Designing a minibinder for an Arc family DNA-binding protein

This site asks a binder to cover hydrophobic side chains that lie among charged ones. The target, an Arc family DNA-binding protein from Enterobacterales, presents a long, mostly helical surface where leucines and aromatic rings sit beside aspartates, glutamates and a few basic residues.

Target sequence: MARDEPKVNIRLPQELKDKLHALALKNKRSVNAEVVSAIEKAVELPTDDEEFEILKQERDSVNNDFWKNAKITDGVHLDERLKRLDEIAERLEKLTQKPT

The binder has 84 residues and meets the target through its first two helices and the loop between them.

Starting sequence: SRREELAADNKRLAIENVNRLAEIAEEFYPGPHSPEEKLEIAERIYKLAKRLKRIAEDPSVDDALERIKETYEKAKAAVEAAAQ

Predicted structure:
Amino acid sequence: MARDEPKVNIRLPQELKDKLHALALKNKRSVNAEVVSAIEKAVELPTDDEEFEILKQERDSVNNDFWKNAKITDGVHLDERLKRLDEIAERLEKLTQKPT
Amino acid sequence: SRREELAADNKRLAIENVNRLAEIAEEFYPGPHSPEEKLEIAERIYKLAKRLKRIAEDPSVDDALERIKETYEKAKAAVEAAAQ
């Protein structure tokens, strides 16, 4: 590791610290390398707000296309479109449910 | 919060879509499809409507859901009759 790289001091709950050390051992690399990899992945992920907006836009697009362009007597394409709506509804249901 | 706003909007859309699905089920069912094709499609509509009812959490959709259920039961009966 370069000695000129900046440092960040963090405090971890003991259970999380133990899991981090176990994960680094499993992956056969340093704890620092494990943390850097996890942070690199996390900063590329959308935030919850961004994920909600993306999914809402997808829902609206699928829903509007379904009702605008549906041919009701076309059973094969209707079935495929119903499946797409069901998948979006399931994803939204999971995102909006309160944890138990 | 953002989650609460999305949940409320999901409920509104779910209510609208259950009502629209009841219309589709009734409009689709008399078409030229085989009994097995009608059952497959009617079952998928009913399953989606049941999921949407859970999201809606509103009794206003119960009439539409009953109409969808009736179409599904007609399709089941037609397949049973064809299998005699």

All structures and verdicts on binding here are computed, and none has been checked by experiment. Each step is compared with the working design, meaning the best variant so far.

1. What does E40→H, in the binder's second helix, do? Prediction: computed binding goes up. The glutamate has no lasting contact with the target, whereas histidine rests against target D79 and hydrogen-bonds to it. Replacing a negative charge near that aspartate with a hydrogen-bond donor is a likely reason for the gain. H40 enters the working design.

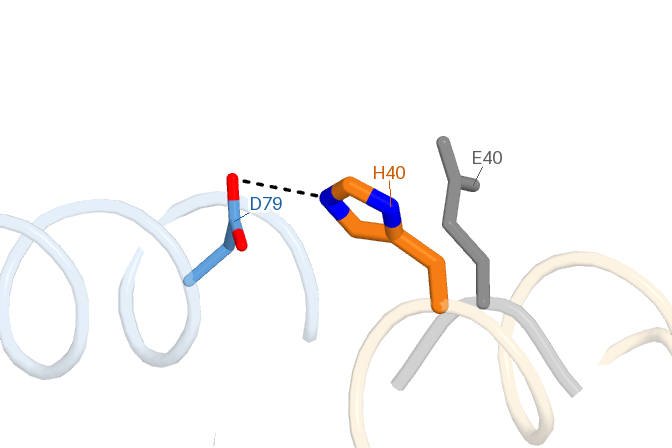
E40→H beside target D79, with the old side chain in gray, the new one in orange and the target in blue. These views use one predicted model apiece and draw its polar contacts as dashes; the text follows the consensus of the predictions, so the two can differ.

2. How does F28→M, in the first helix, fare? Prediction: the variant comes out behind. Phenylalanine lies against target I72, G75 and L78, while methionine reaches only I72. Binder I24 and I41 also lose touch with target L78. A broad ring probably fills this patch better than a flexible chain, and F28 stays.

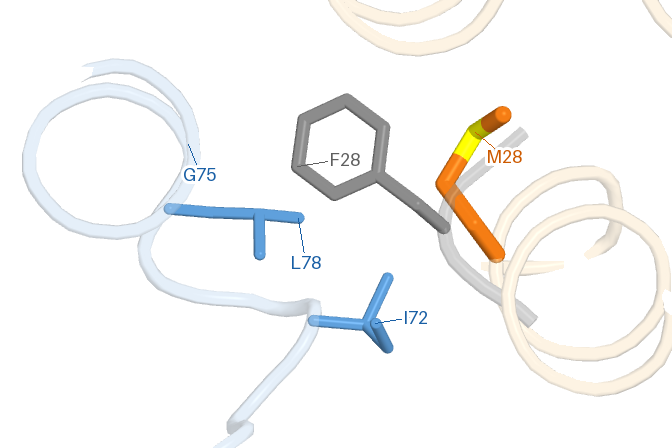
F28→M with target I72, G75 and L78.

3. What follows from K47→R in the second helix? Prediction: computed binding is about level. Lysine forms a salt bridge with target D86, and arginine finds no steady partner. That bridge seems dispensable, perhaps because binder R51 also pairs with the same aspartate. The working design keeps K47.

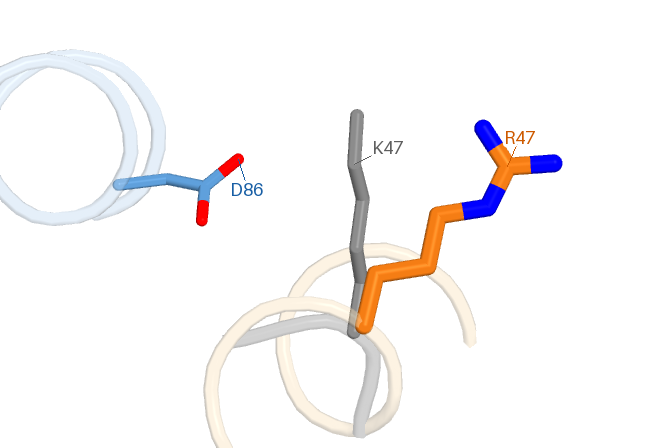
K47→R with target D86.

4. What happens with A7→L and E27→K together, both in the first helix? Prediction: the pair is expected to make a stronger binder. Alanine only grazes target F52 and T96, whereas the longer leucine settles against T96. Binder position 27 touches target I72 with either charge. Fuller packing or added positive charge near an acidic target could help, but this step cannot separate them. Both edits are carried forward.

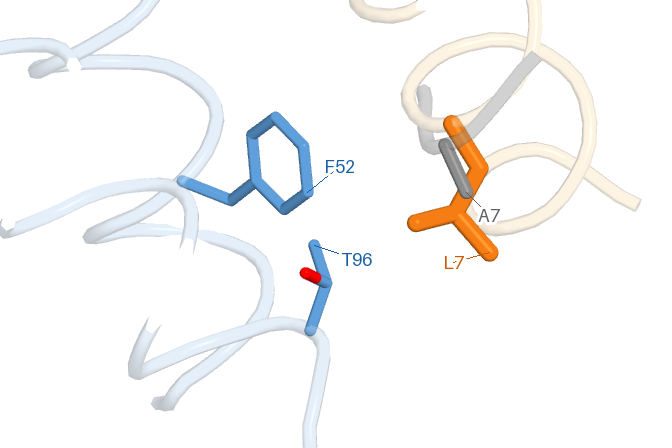
A7→L with target F52 and T96.

5. How do the first-helix edits L6→F and N10→L affect the complex? Prediction: together they destabilize it. The ring keeps leucine's contacts with target F52 and K56 and adds target L55 and R59. Binder position 10 trades its hydrogen bond to target R59 for contact with target L92. The lost bond may outweigh the extra packing, though either edit could be responsible. Neither is kept.

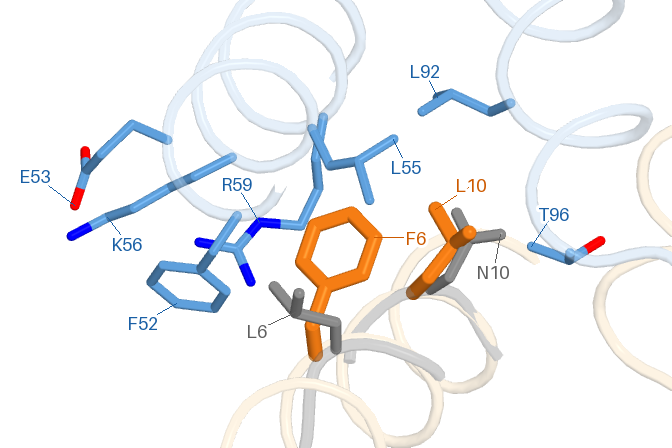
L6→F and N10→L with target F52, L55, K56, R59 and L92.

6. What does D9→F do in the first helix? Prediction: computed binding goes down. Aspartate forms salt bridges with target K56 and R59, despite lying near the like charge of target D60. Phenylalanine instead leans on target F52 and K56, and binder N10 loses its hydrogen bond to target R59. Charge pairing appears more useful here than hydrophobic cover, and D9 remains.

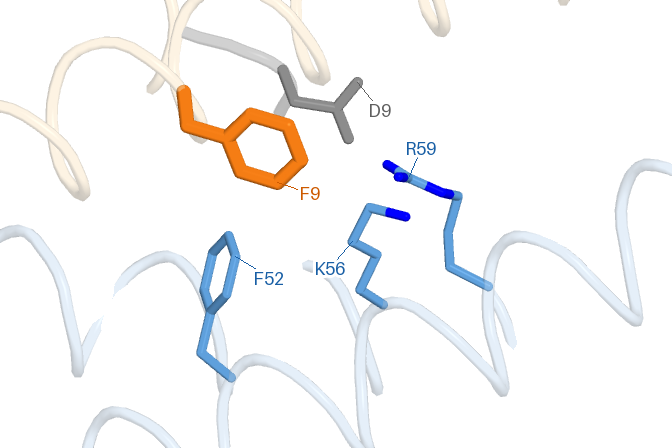
D9→F with target F52, K56 and R59.

7. Where does R51→K, in the second helix, leave the design? Prediction: it is expected to be a weaker binder. Arginine bridges target D86 and E93 while lying across A89 and E90. Lysine pairs with target D86 and E90 but misses E93, and binder K47 loses its own bridge. Arginine's longer reach and broad charged tip probably suit the spacing of these acids. R51 is retained.

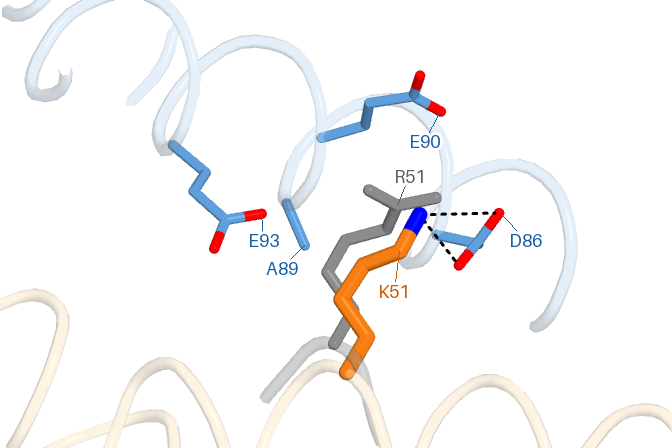
R51→K with target D86, A89, E90 and E93.

8. What is the effect of N17→Q in the first helix? Prediction: the edit destabilizes the modelled complex. Asparagine hydrogen-bonds to target N63 and W67, whereas glutamine merely brushes target R59, N63 and L85. Both carry an amide, so the extra methylene probably moves it out of register with its partners. N17 stays.

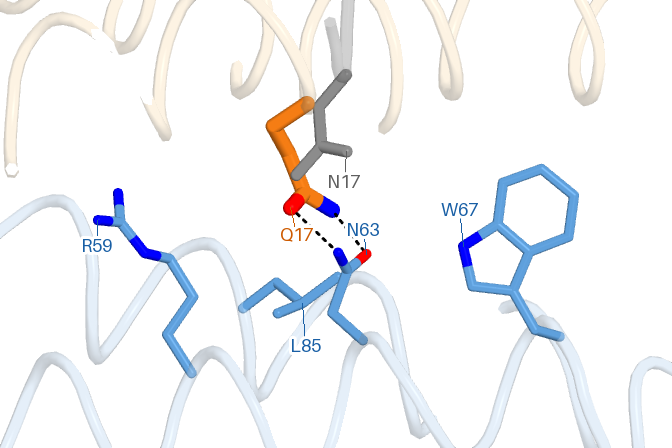
N17→Q with target R59, N63, W67 and L85.

9. How does K27→L, late in the first helix, compare? Prediction: it comes out roughly even. Leucine touches target I72, as lysine does and as the starting glutamate does. This contact seems to need only the carbon portion of a side chain. The working design keeps K27.

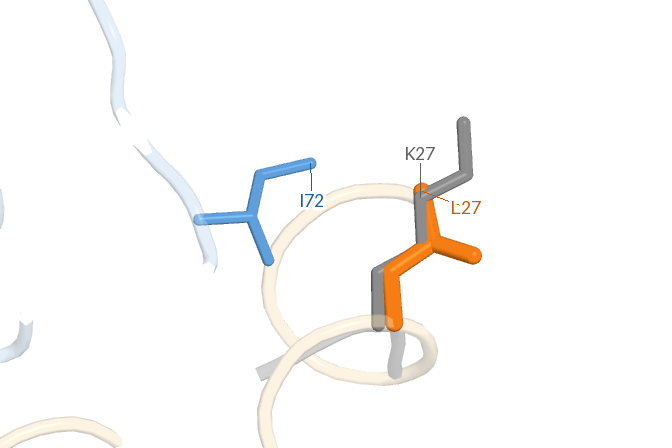
K27→L with target I72.

10. What comes of N10→V in the first helix? Prediction: computed binding falls. Valine meets target F52 and T96 but cannot hydrogen-bond to target R59, which also loses its salt bridge with binder D9. In agreement with step 5, this suggests that a polar partner for the arginine is worth more than added nonpolar contact. N10 remains.

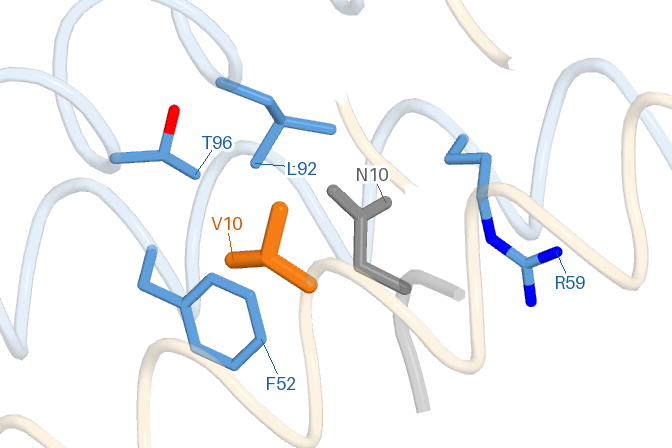
N10→V with target F52, R59, L92 and T96.

11. What does L48→K do in the second helix? Prediction: the variant comes out far behind. Leucine sits against target L85 and D86. With lysine, the binder cannot be placed reliably on the target, so its new contacts are unknown. A plausible cause is the cost of burying a charge against target L85, even with an aspartate nearby. L48 stays.

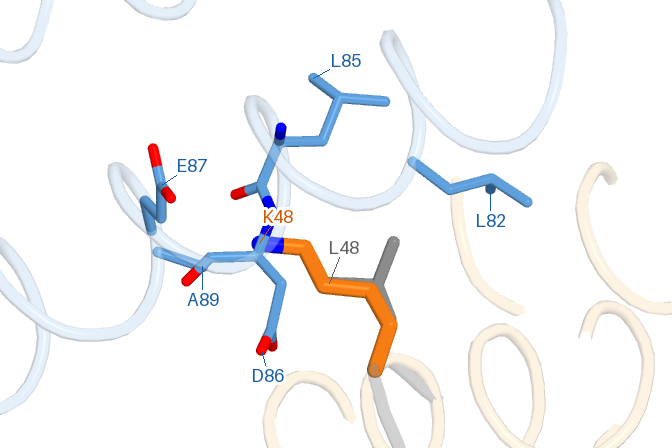
L48→K, laid onto the working design's pose, with target L82, L85, D86 and A89.

12. How do R3→M in the first helix and I55→E in the second fare together? Prediction: computed binding hardly moves. Arginine skims target D49, L95 and T96, while methionine rests on target D49 and F52. Binder position 55 exchanges packing against target E93 for a hydrogen bond to target T96. The edits may each be neutral or may cancel, and neither is adopted.

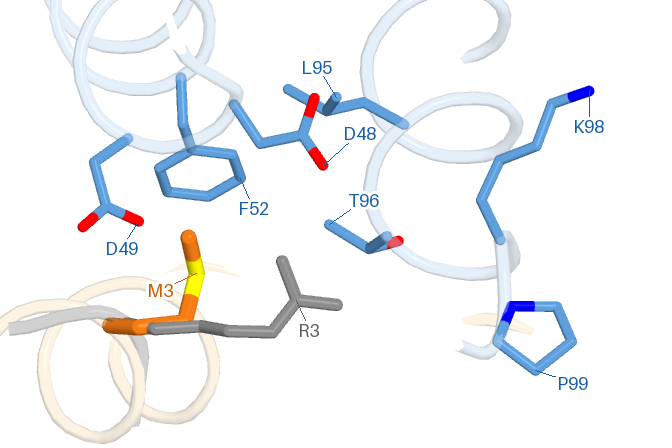
R3→M with target D49, F52, L95 and T96.

13. What follows from F28→Y in the first helix? Prediction: the complex is about equally stable. Tyrosine gives up target I72 but still covers target G75 and L78, the contacts that methionine loses in step 2. An aromatic ring over that pair appears to be what counts. The working design keeps F28.

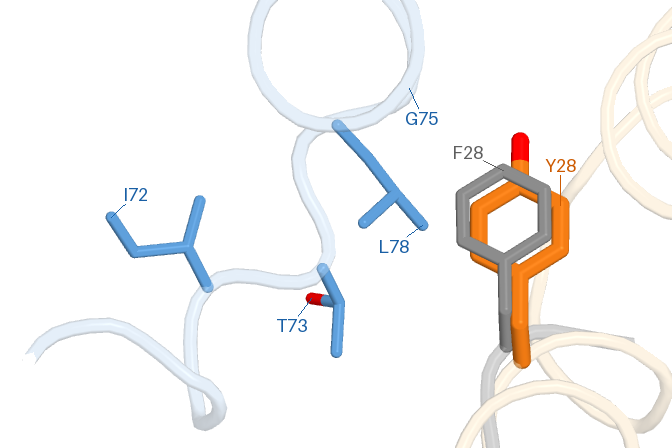
F28→Y with target I72, T73, G75 and L78.

14. What happens with R20→E in the first helix and H33→K in the loop? Prediction: a weaker binder is expected. Glutamate keeps arginine's contact with target W67 and adds a hydrogen bond to it. Histidine lies against target T73, whereas lysine only grazes T73 and G75. Binder K27 and I41 also lose target I72 and G75, respectively. Looser contact around the target's loop may explain the drop, but neither edit is tested alone. Both are set aside.

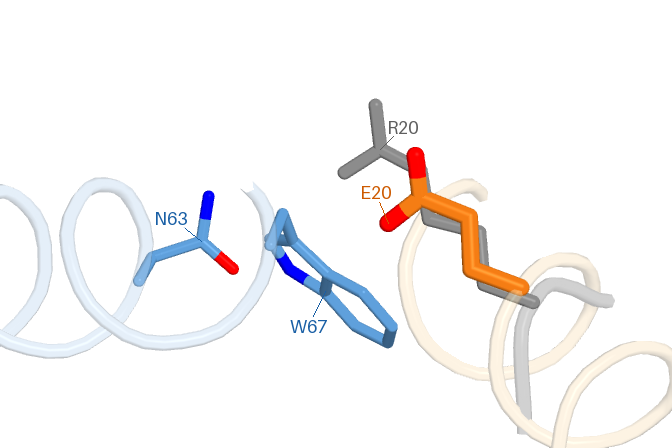
R20→E with target N63 and W67.

15. How does L13→S, in the first helix, affect the complex? Prediction: the edit stabilizes it. Leucine lies against target R59 and N63. Serine still touches target R59 and now hydrogen-bonds to it. Nearby, binder N10 gains contact with target F52 and L92, and binder L6 with target E53. A small hydroxyl-bearing side chain probably suits this polar patch and may let the helix sit closer. S13 joins the working design.

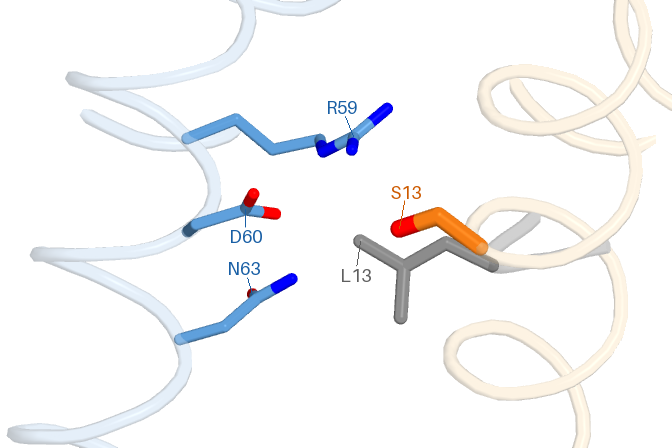
L13→S with target R59, D60 and N63.

16. What is the effect of R44→A in the second helix? Prediction: computed binding is essentially unchanged. Arginine forms a salt bridge with target D79 and lies along L82 and K83, while alanine keeps only L82. Binder H40 gains packing against target D79, which may compensate, though the contacts do not fully explain the tolerance. R44 stays.

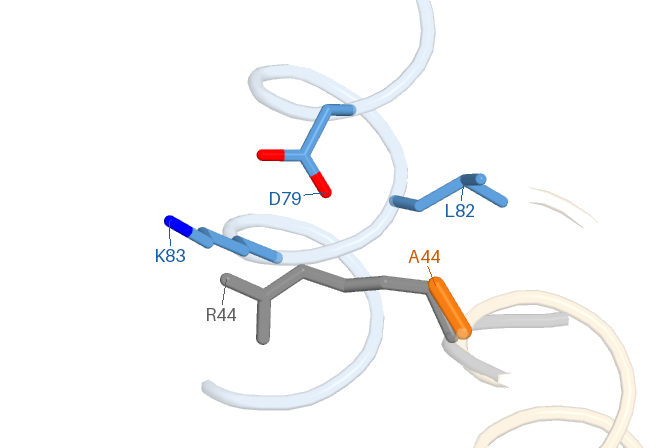
R44→A with target D79, L82 and K83.

The best design overall is the one from step 15, carrying A7→L, L13→S, E27→K and E40→H. It comes out far ahead of the start in the prediction, with a confidently modelled interface.

Final sequence: SRREELLADNKRSAIENVNRLAEIAEKFYPGPHSPEEKLHIAERIYKLAKRLKRIAEDPSVDDALERIKETYEKAKAAVEAAAQ

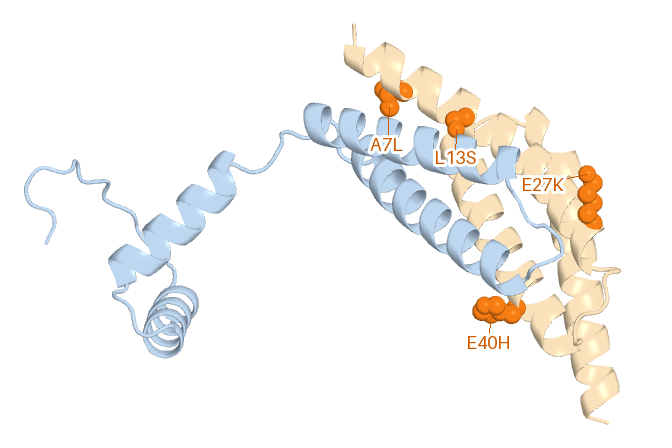
The whole final complex, with the target in pale blue, the binder in pale orange and the side chains that differ from the start as orange spheres.

What does this target want from a binder? Along the binder's first helix, the predictions favor short polar side chains: D9, N10 and S13 around target R59, and N17 against target N63 and W67. Hydrophobic residues at binder positions 9, 10 and 13 fare worse, as does a longer amide at 17.

Elsewhere, the predictions favor an aromatic ring at binder position 28 over target G75 and L78, and leucine at 48 against target L85. Facing the target's acids, they prefer histidine to glutamate at binder position 40, and arginine to lysine at 51. Binder L7 and K27 are supported only as a pair, while positions 27, 44 and 47 tolerate the single edits tried. Above all, they argue against putting a charged lysine in place of binder L48.